Q: My target is ribosomal protein bL25 from Caloramator, with this sequence: MNQVVALERIENPNSVRRFGFIPAILYGKGVSSPQKVKIAKKDVLKLLRHNSKNSKVYVDYKNNKYFCVIKDVQLDYLNKDILHLEFQAVHEDEVVKIELPVIFEGEEFLEAKGFILETYMSKIEVMGRLKDLPEVIKIDVKDKKLGDKITIEDLNLGEEIKILEDLDKVIAVVSNSETEDIAS

The starting minibinder has 90 residues: QELSEEDQEYFREAMEYASELYEDIRKAYEAGEFPSKEEFMEAMRFLAEFVYMALRLIGLNDLADEVLSVAGDTSALVKKLIELARRARQ

A model of the two together, with the target as the first chain:
Amino acid sequence: MNQVVALERIENPNSVRRFGFIPAILYGKGVSSPQKVKIAKKDVLKLLRHNSKNSKVYVDYKNNKYFCVIKDVQLDYLNKDILHLEFQAVHEDEVVKIELPVIFEGEEFLEAKGFILETYMSKIEVMGRLKDLPEVIKIDVKDKKLGDKITIEDLNLGEEIKILEDLDKVIAVVSNSETEDIAS
Amino acid sequence: QELSEEDQEYFREAMEYASELYEDIRKAYEAGEFPSKEEFMEAMRFLAEFVYMALRLIGLNDLADEVLSVAGDTSALVKKLIELARRARQ
Repeated sequence: MNQVVALERIENPNSVRRFGFIPAILYGKGVSSPQKVKIAKKDVLKLLRHNSKNSKVYVDYKNNKYFCVIKDVQLDYLNKDILHLEFQAVHEDEVVKIELPVIFEGEEFLEAKGFILETYMSKIEVMGRLKDLPEVIKIDVKDKKLGDKITIEDLNLGEEIKILEDLDKVIAVVSNSETEDIAS
Repeated sequence: QELSEEDQEYFREAMEYASELYEDIRKAYEAGEFPSKEEFMEAMRFLAEFVYMALRLIGLNDLADEVLSVAGDTSALVKKLIELARRARQ
């Protein structure tokens, strides 16, 4: 699990950026009022290399660890600078029901074979502890063949996540629809 | 004391950066580029806070608290930074 260390910020945002910090705000569960904080830029860059908005991170602040979601990342696209972060502390063990988006990987391999992926579900309802839930469900389709079906049963999200869809529900089918009706 | 290879590399990099930052602050102070002693002391506090955060991140919490405890005393802070830089090169 990713972690950053934060300190209280009494300075304005430009002052902390000048000294190599990124201003941020921390609020939510266990935080009585929004806290102005700062984080070393070097650590923020390391964090954001593999994480983004909605990623989960522990924030070490005043000798407490807060389980947080990265709620916002403000960027200056002209200079490609990170201007500000927002962390929302949440209850990591809270069981929630949520629809996770589905992302298919390897569709270009199907297209190279003259196949297409017919999708019937773009989101899948799951239940689990907030800390165990992924941001998206990734499905690799590069080795699928014509007529293959991808069902809920084919997913492997681990024992910590309950899928709230019927096991035989079809997520996608590999098809080839181009030339079957040429006789007319 | 027994840091992972990754934490040891981070420690070395962090203390190298802290040393460079101190040199920049010192040179700016000697050149009269700080409007007041208060602003110089603010820069030194940021330096201490950076080192504090770095030490916390690699689990050296007692050392981190020591650094922060001397953030208001430039002579003590510099002495501590020299000690930590030596330790980081081990």

Where do they meet?

A: The binder's second helix lies across a hydrophobic patch formed by target V5, L7, V16, F19, F21 and A40, bordered by the charged E11, K38 and D60. Its first helix reaches target K42 and D43. All structures here, and all gains or losses in binding, are computed rather than measured. Each design modifies the template, meaning the best sequence so far.

Q: Binder E13 pairs with target K42, F46 nestles among target E11, V16, F19, F21 and K38, and L57 touches target Q3 and V5. Is E13V+F46W+L57V predicted to bind worse?

A: Yes, far worse, with no reliable placement on the target. Tryptophan may overfill the pocket, but any of the replacements could contribute.

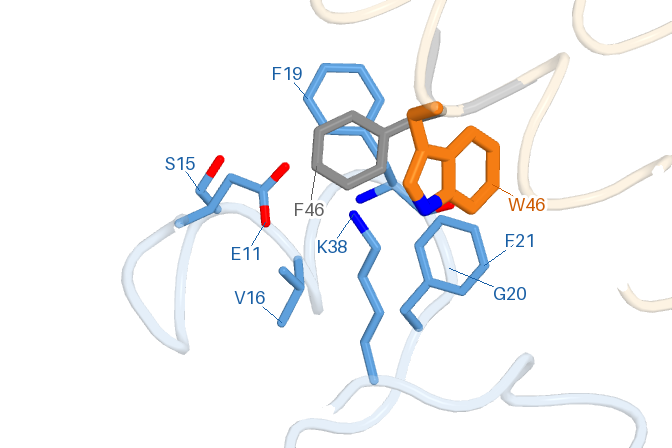
F46W, overlaid on the template's pose, is shown with the old side chain gray, the new one orange and target residues, including V16, F19 and F21, blue. Each close-up shows one of several predicted models, with close polar atoms joined by dashes; the description keeps to bonds found in a majority of the models.

Q: Binder E49 touches target L7 and forms a salt bridge with K38, but sits near the target's acidic E11. If I introduce E49R, does predicted binding go down?

A: Yes, it drops sharply, and the binding position becomes uncertain. Reversing the charge probably turns attraction to target K38 into repulsion.

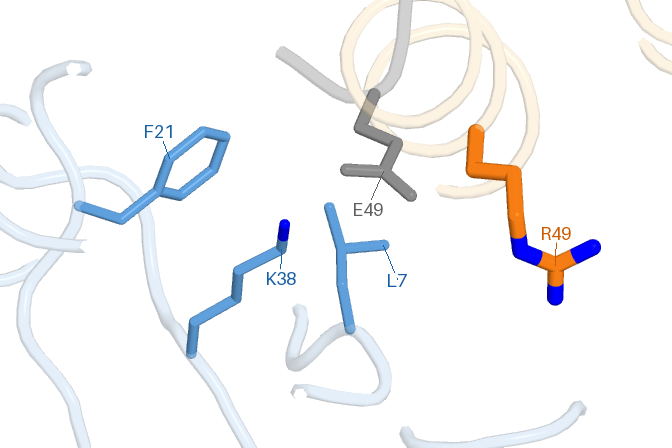
E49R is shown beside target L7, F21 and K38.

Q: What is the expected effect of F46Q+M53L+I58K? Binder F46 fills its pocket, M53 touches target V5, L7, F21 and K38, and I58 has no consistent contact.

A: It should greatly diminish binding. No dependable complex emerges. Losing the aromatic ring is a plausible cause, though this design doesn't isolate it.

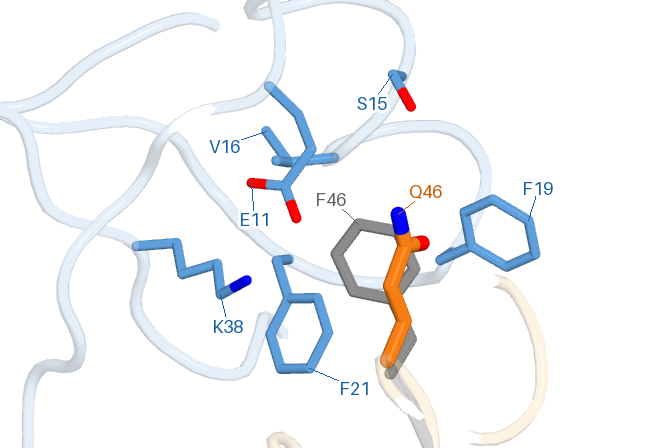
F46Q is overlaid on the template's pose near target V16, F19 and F21.

Q: Is F46E alone, in that pocket beside target F19 and F21, likely to bind worse?

A: Yes, much worse in the prediction, which finds no convincing fit. Burying a carboxylate among hydrophobic groups is costly, and nearby target K38 apparently cannot compensate.

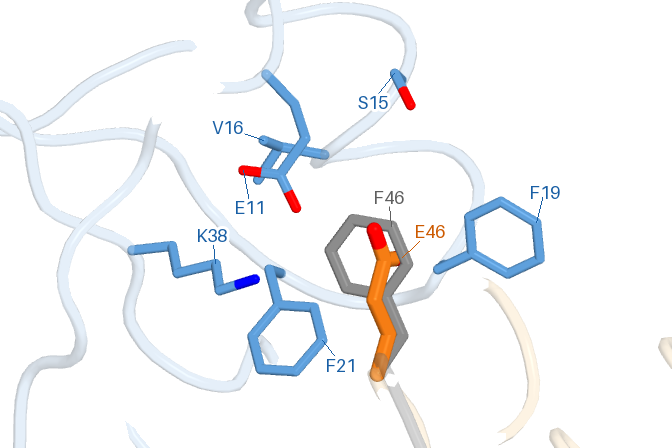
F46E is shown among target V16, F19, F21 and K38.

Q: Binder F50 rests against target A40. With F50R, does modelled binding go down?

A: Yes, it drops, and the binder's placement is unclear. A charged side chain is probably a poor partner for alanine's methyl group.

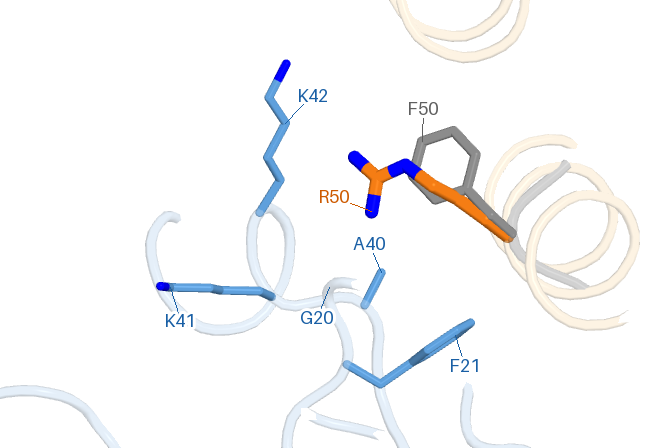
F50R is shown near target F21, A40 and K42.

Q: What is the expected effect of L57M, where binder leucine touches target Q3 and V5?

A: It is expected to enhance binding, and this becomes the template. Methionine keeps both contacts and adds target V4, while binder M53 loses touch with target K38. The longer, flexible chain may follow the target's strand more closely.

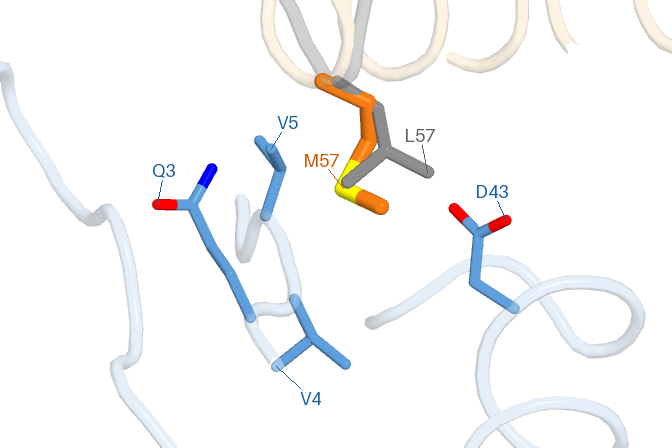
L57M is shown with target Q3, V4, V5 and D43.

Q: Binder E42 touches target F19, E49 meets target L7 and K38, and F50 covers target A40. Is E42Q+E49P+F50M predicted to bind worse?

A: Yes, far worse, without a trustworthy docking position. Proline may distort the second helix as well as removing the salt bridge, although the other replacements could share the blame.

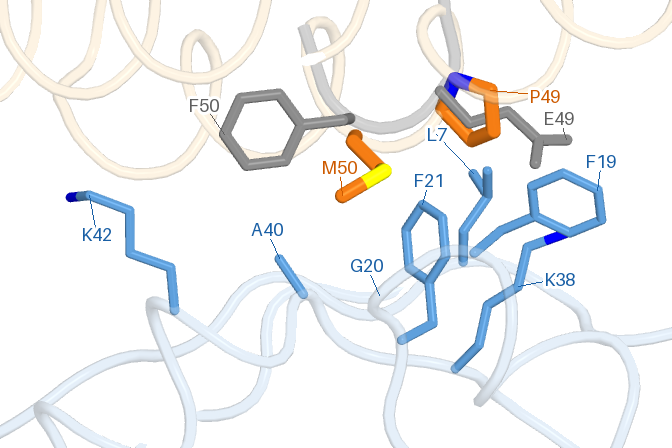
E49P and F50M are overlaid on the template's pose near target L7, K38 and A40.

Q: Binder M57 now lies along target Q3, V4 and V5. If I introduce M57F, does predicted binding go down?

A: Yes, it drops steeply, leaving no clear bound arrangement. A rigid ring may not fit where leucine and methionine do.

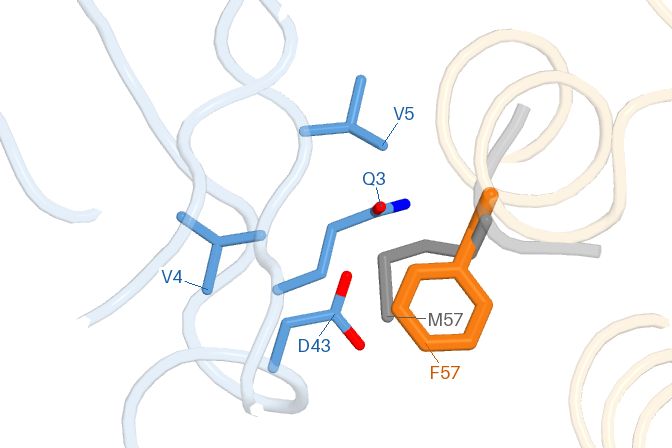
M57F is shown beside target Q3, V4 and V5.

Q: Binder M53 still touches target V5, L7 and F21. What is the expected effect of M53A?

A: It is expected to enhance binding, so M53A joins L57M in the template. Alanine touches only target V5, so the contacts don't explain the gain. Perhaps a smaller side chain lets the helix settle more comfortably.

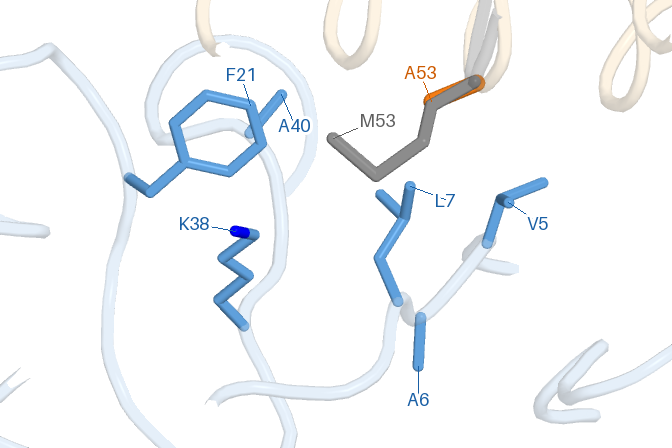
M53A is shown facing target V5, L7 and F21.

Q: Is E49D, which shortens the binder acid that meets target L7 and K38, predicted to bind worse?

A: No, about equally, and the template keeps E49. Aspartate touches both residues, preserves the salt bridge and remains near target E11. Set beside E49R, this suggests that charge matters more than length.

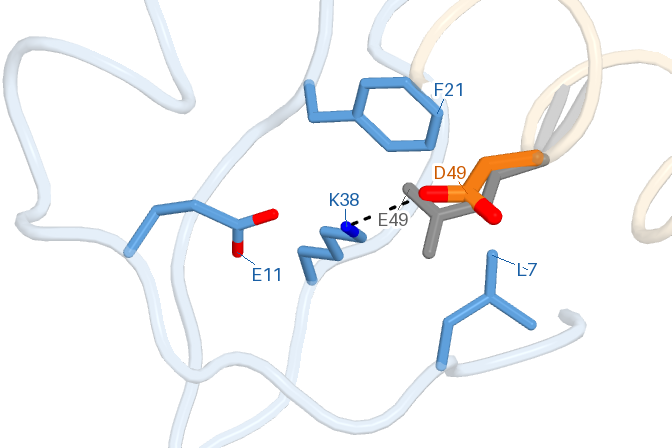
E49D is shown with target L7, E11 and K38.

Q: Binder R45 pairs with target E11 close to target K38, E49 pairs with that lysine, and F50 touches target A40. With R45Y+E49R+F50Y, does computed binding go down?

A: Yes, it drops heavily, and the interface is unresolved. E49R is damaging alone in an earlier template and may suffice here, so the tyrosines can't be judged.

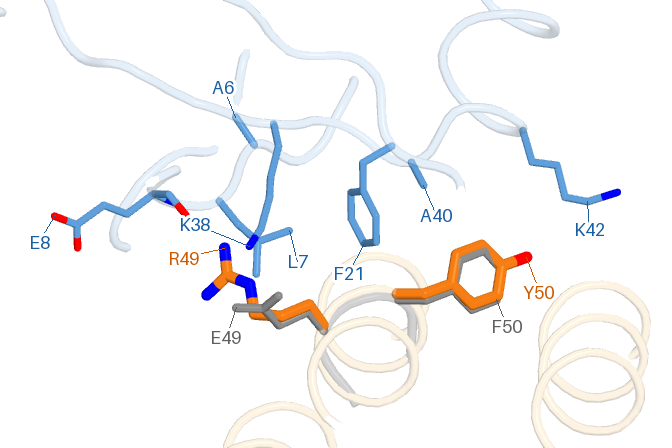
E49R and F50Y are overlaid on the template's pose near target L7, K38 and A40.

Q: What is the expected effect of F50L, again at the contact with target A40?

A: Essentially none is expected, and F50 stays. Leucine touches target F21 as well as A40. Given the result with arginine, the position seems to need hydrophobic character but no ring.

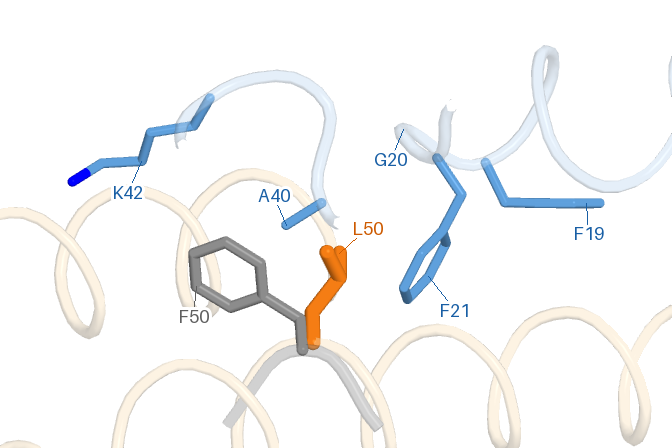
F50L is shown beside target F21 and A40.

Q: Binder R56 lies against target V5, forms a salt bridge with D60 and hydrogen-bonds to N63. Is R56I predicted to bind worse?

A: Yes, far worse. Isoleucine retains the contact with target V5 but loses both polar interactions, which suggests that arginine's charged tip supplies much of its value.

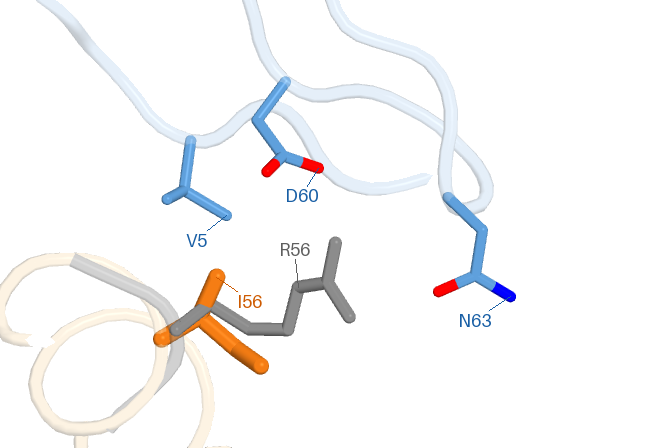
R56I is shown with target V5, D60 and N63.

Q: Binder E39 only grazes target R18, while E49 pairs with target K38 and R56 with target D60. If I introduce E39N+E49D+R56Y, does predicted binding go down?

A: Yes, it drops a long way, and the binder has no well-defined position. Since E49D alone is tolerated, losing R56 is the likeliest cause, though E39N isn't examined separately.

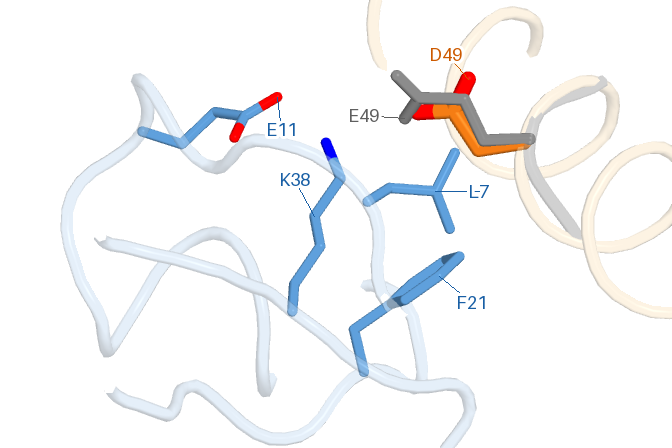
E49D is overlaid on the template's pose near target L7, E11 and K38.

Q: Binder Y52 leans on target L7. What is the expected effect of Y52V?

A: It is expected to diminish binding greatly. The complex is too uncertain to assign contacts, but valine may be too short to cover that leucine, and its branching is not ideal in a helix.

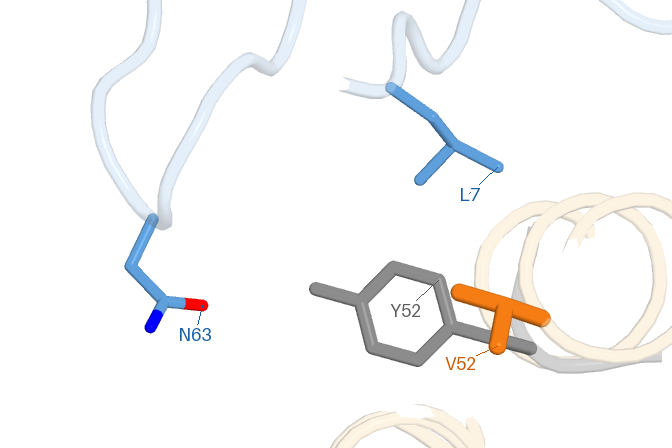
Y52V is shown near target L7 and N63.

Q: Binder Q1 at the chain's start, Y17 in the first helix and S69 in the third make no lasting target contacts. Is Q1S+Y17D+S69A predicted to bind worse?

A: No, better, and all three enter the template. D17 gains a salt bridge with target K42, while S1 and A69 still have no regular partner. That bridge is a plausible explanation, but no design separates the three replacements.

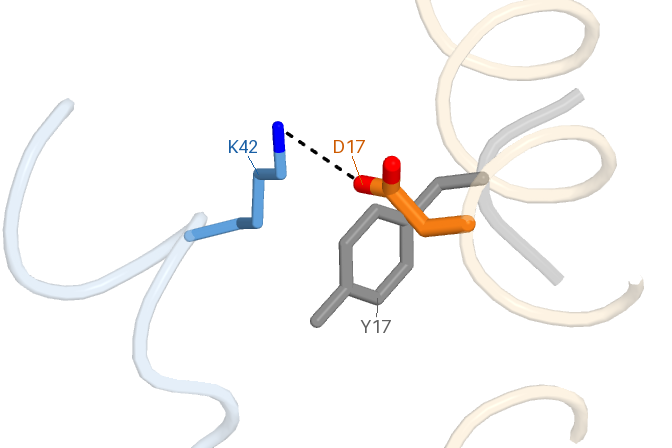
Y17D is shown beside target K42.

Q: Binder A28, in the first helix, also lacks a persistent target contact. With A28M, does modelled binding go down?

A: No, it holds steady, and the template is unchanged. Methionine gains no contact, probably because it is too far from the target. Binder Y10 stops packing against target D43, at little apparent cost.

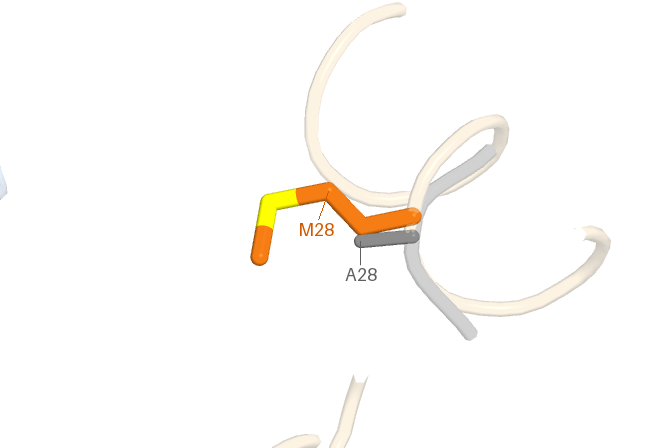
A28M is shown with no target residue close enough to draw.

Q: Binder A43, in the second helix, touches target F19. What is the expected effect of A43D?

A: It is expected to diminish binding severely. Aspartate still touches target F19 and gains a salt bridge with target R18, but binder D17 loses its bridge to target K42. That loss, or the cost of placing a charge against a nonpolar ring, may outweigh the new pairing.

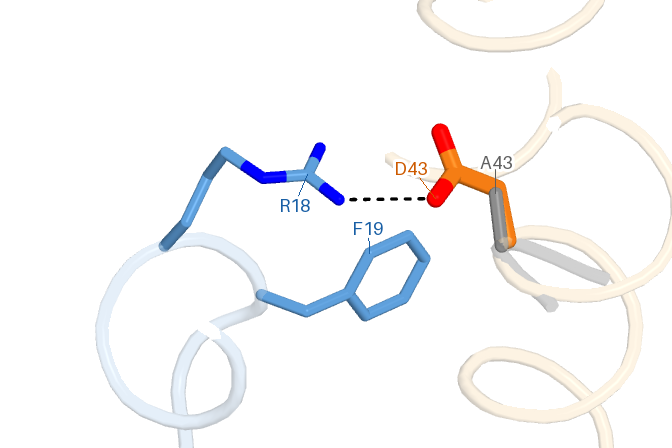
A43D is shown with target R18 and F19.

Q: Which design comes out best overall?

A: The one carrying Q1S+Y17D+M53A+L57M+S69A. It is predicted to bind far better than the start, with a confidently modelled interface. Its sequence is: SELSEEDQEYFREAMEDASELYEDIRKAYEAGEFPSKEEFMEAMRFLAEFVYAALRMIGLNDLADEVLAVAGDTSALVKKLIELARRARQ

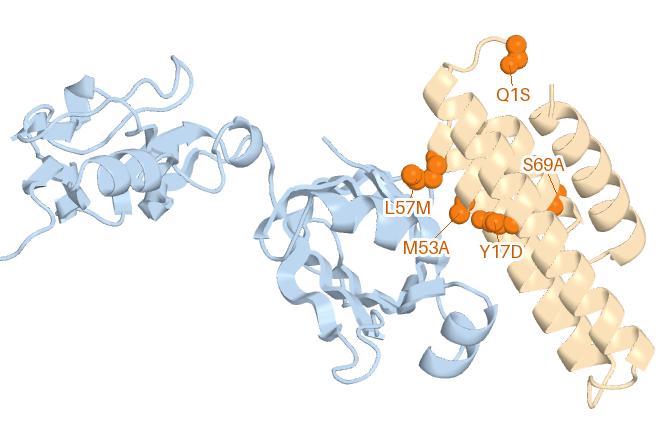
The final complex shows the target in pale blue and the binder in pale orange, with orange spheres for side chains that differ from the start.

Q: So what does this target want from a binder?

A: The predictions favor a helix with a closely fitted hydrophobic face. Binder F46 sits among target V16, F19 and F21, Y52 covers target L7, and phenylalanine or leucine at binder position 50 covers target A40. Small alanines suit binder positions 43 and 53, and flexible M57 follows target Q3 to V5.

Around that face, they favor complementary charges: an acid at binder position 49 for target K38, R56 for target D60 and N63, and probably D17 for target K42. Binder Y10 adds a hydrogen bond to target D43, though its importance is untested.

They disfavor acids at binder positions 43 and 46, arginine at 49 or 50, a shrunken side chain at 52, loss of the arginine at 56 and a bulky ring at 57. Fit appears to matter more than accumulating contacts, since trimming a side chain can improve predicted binding and a new salt bridge can accompany a large loss.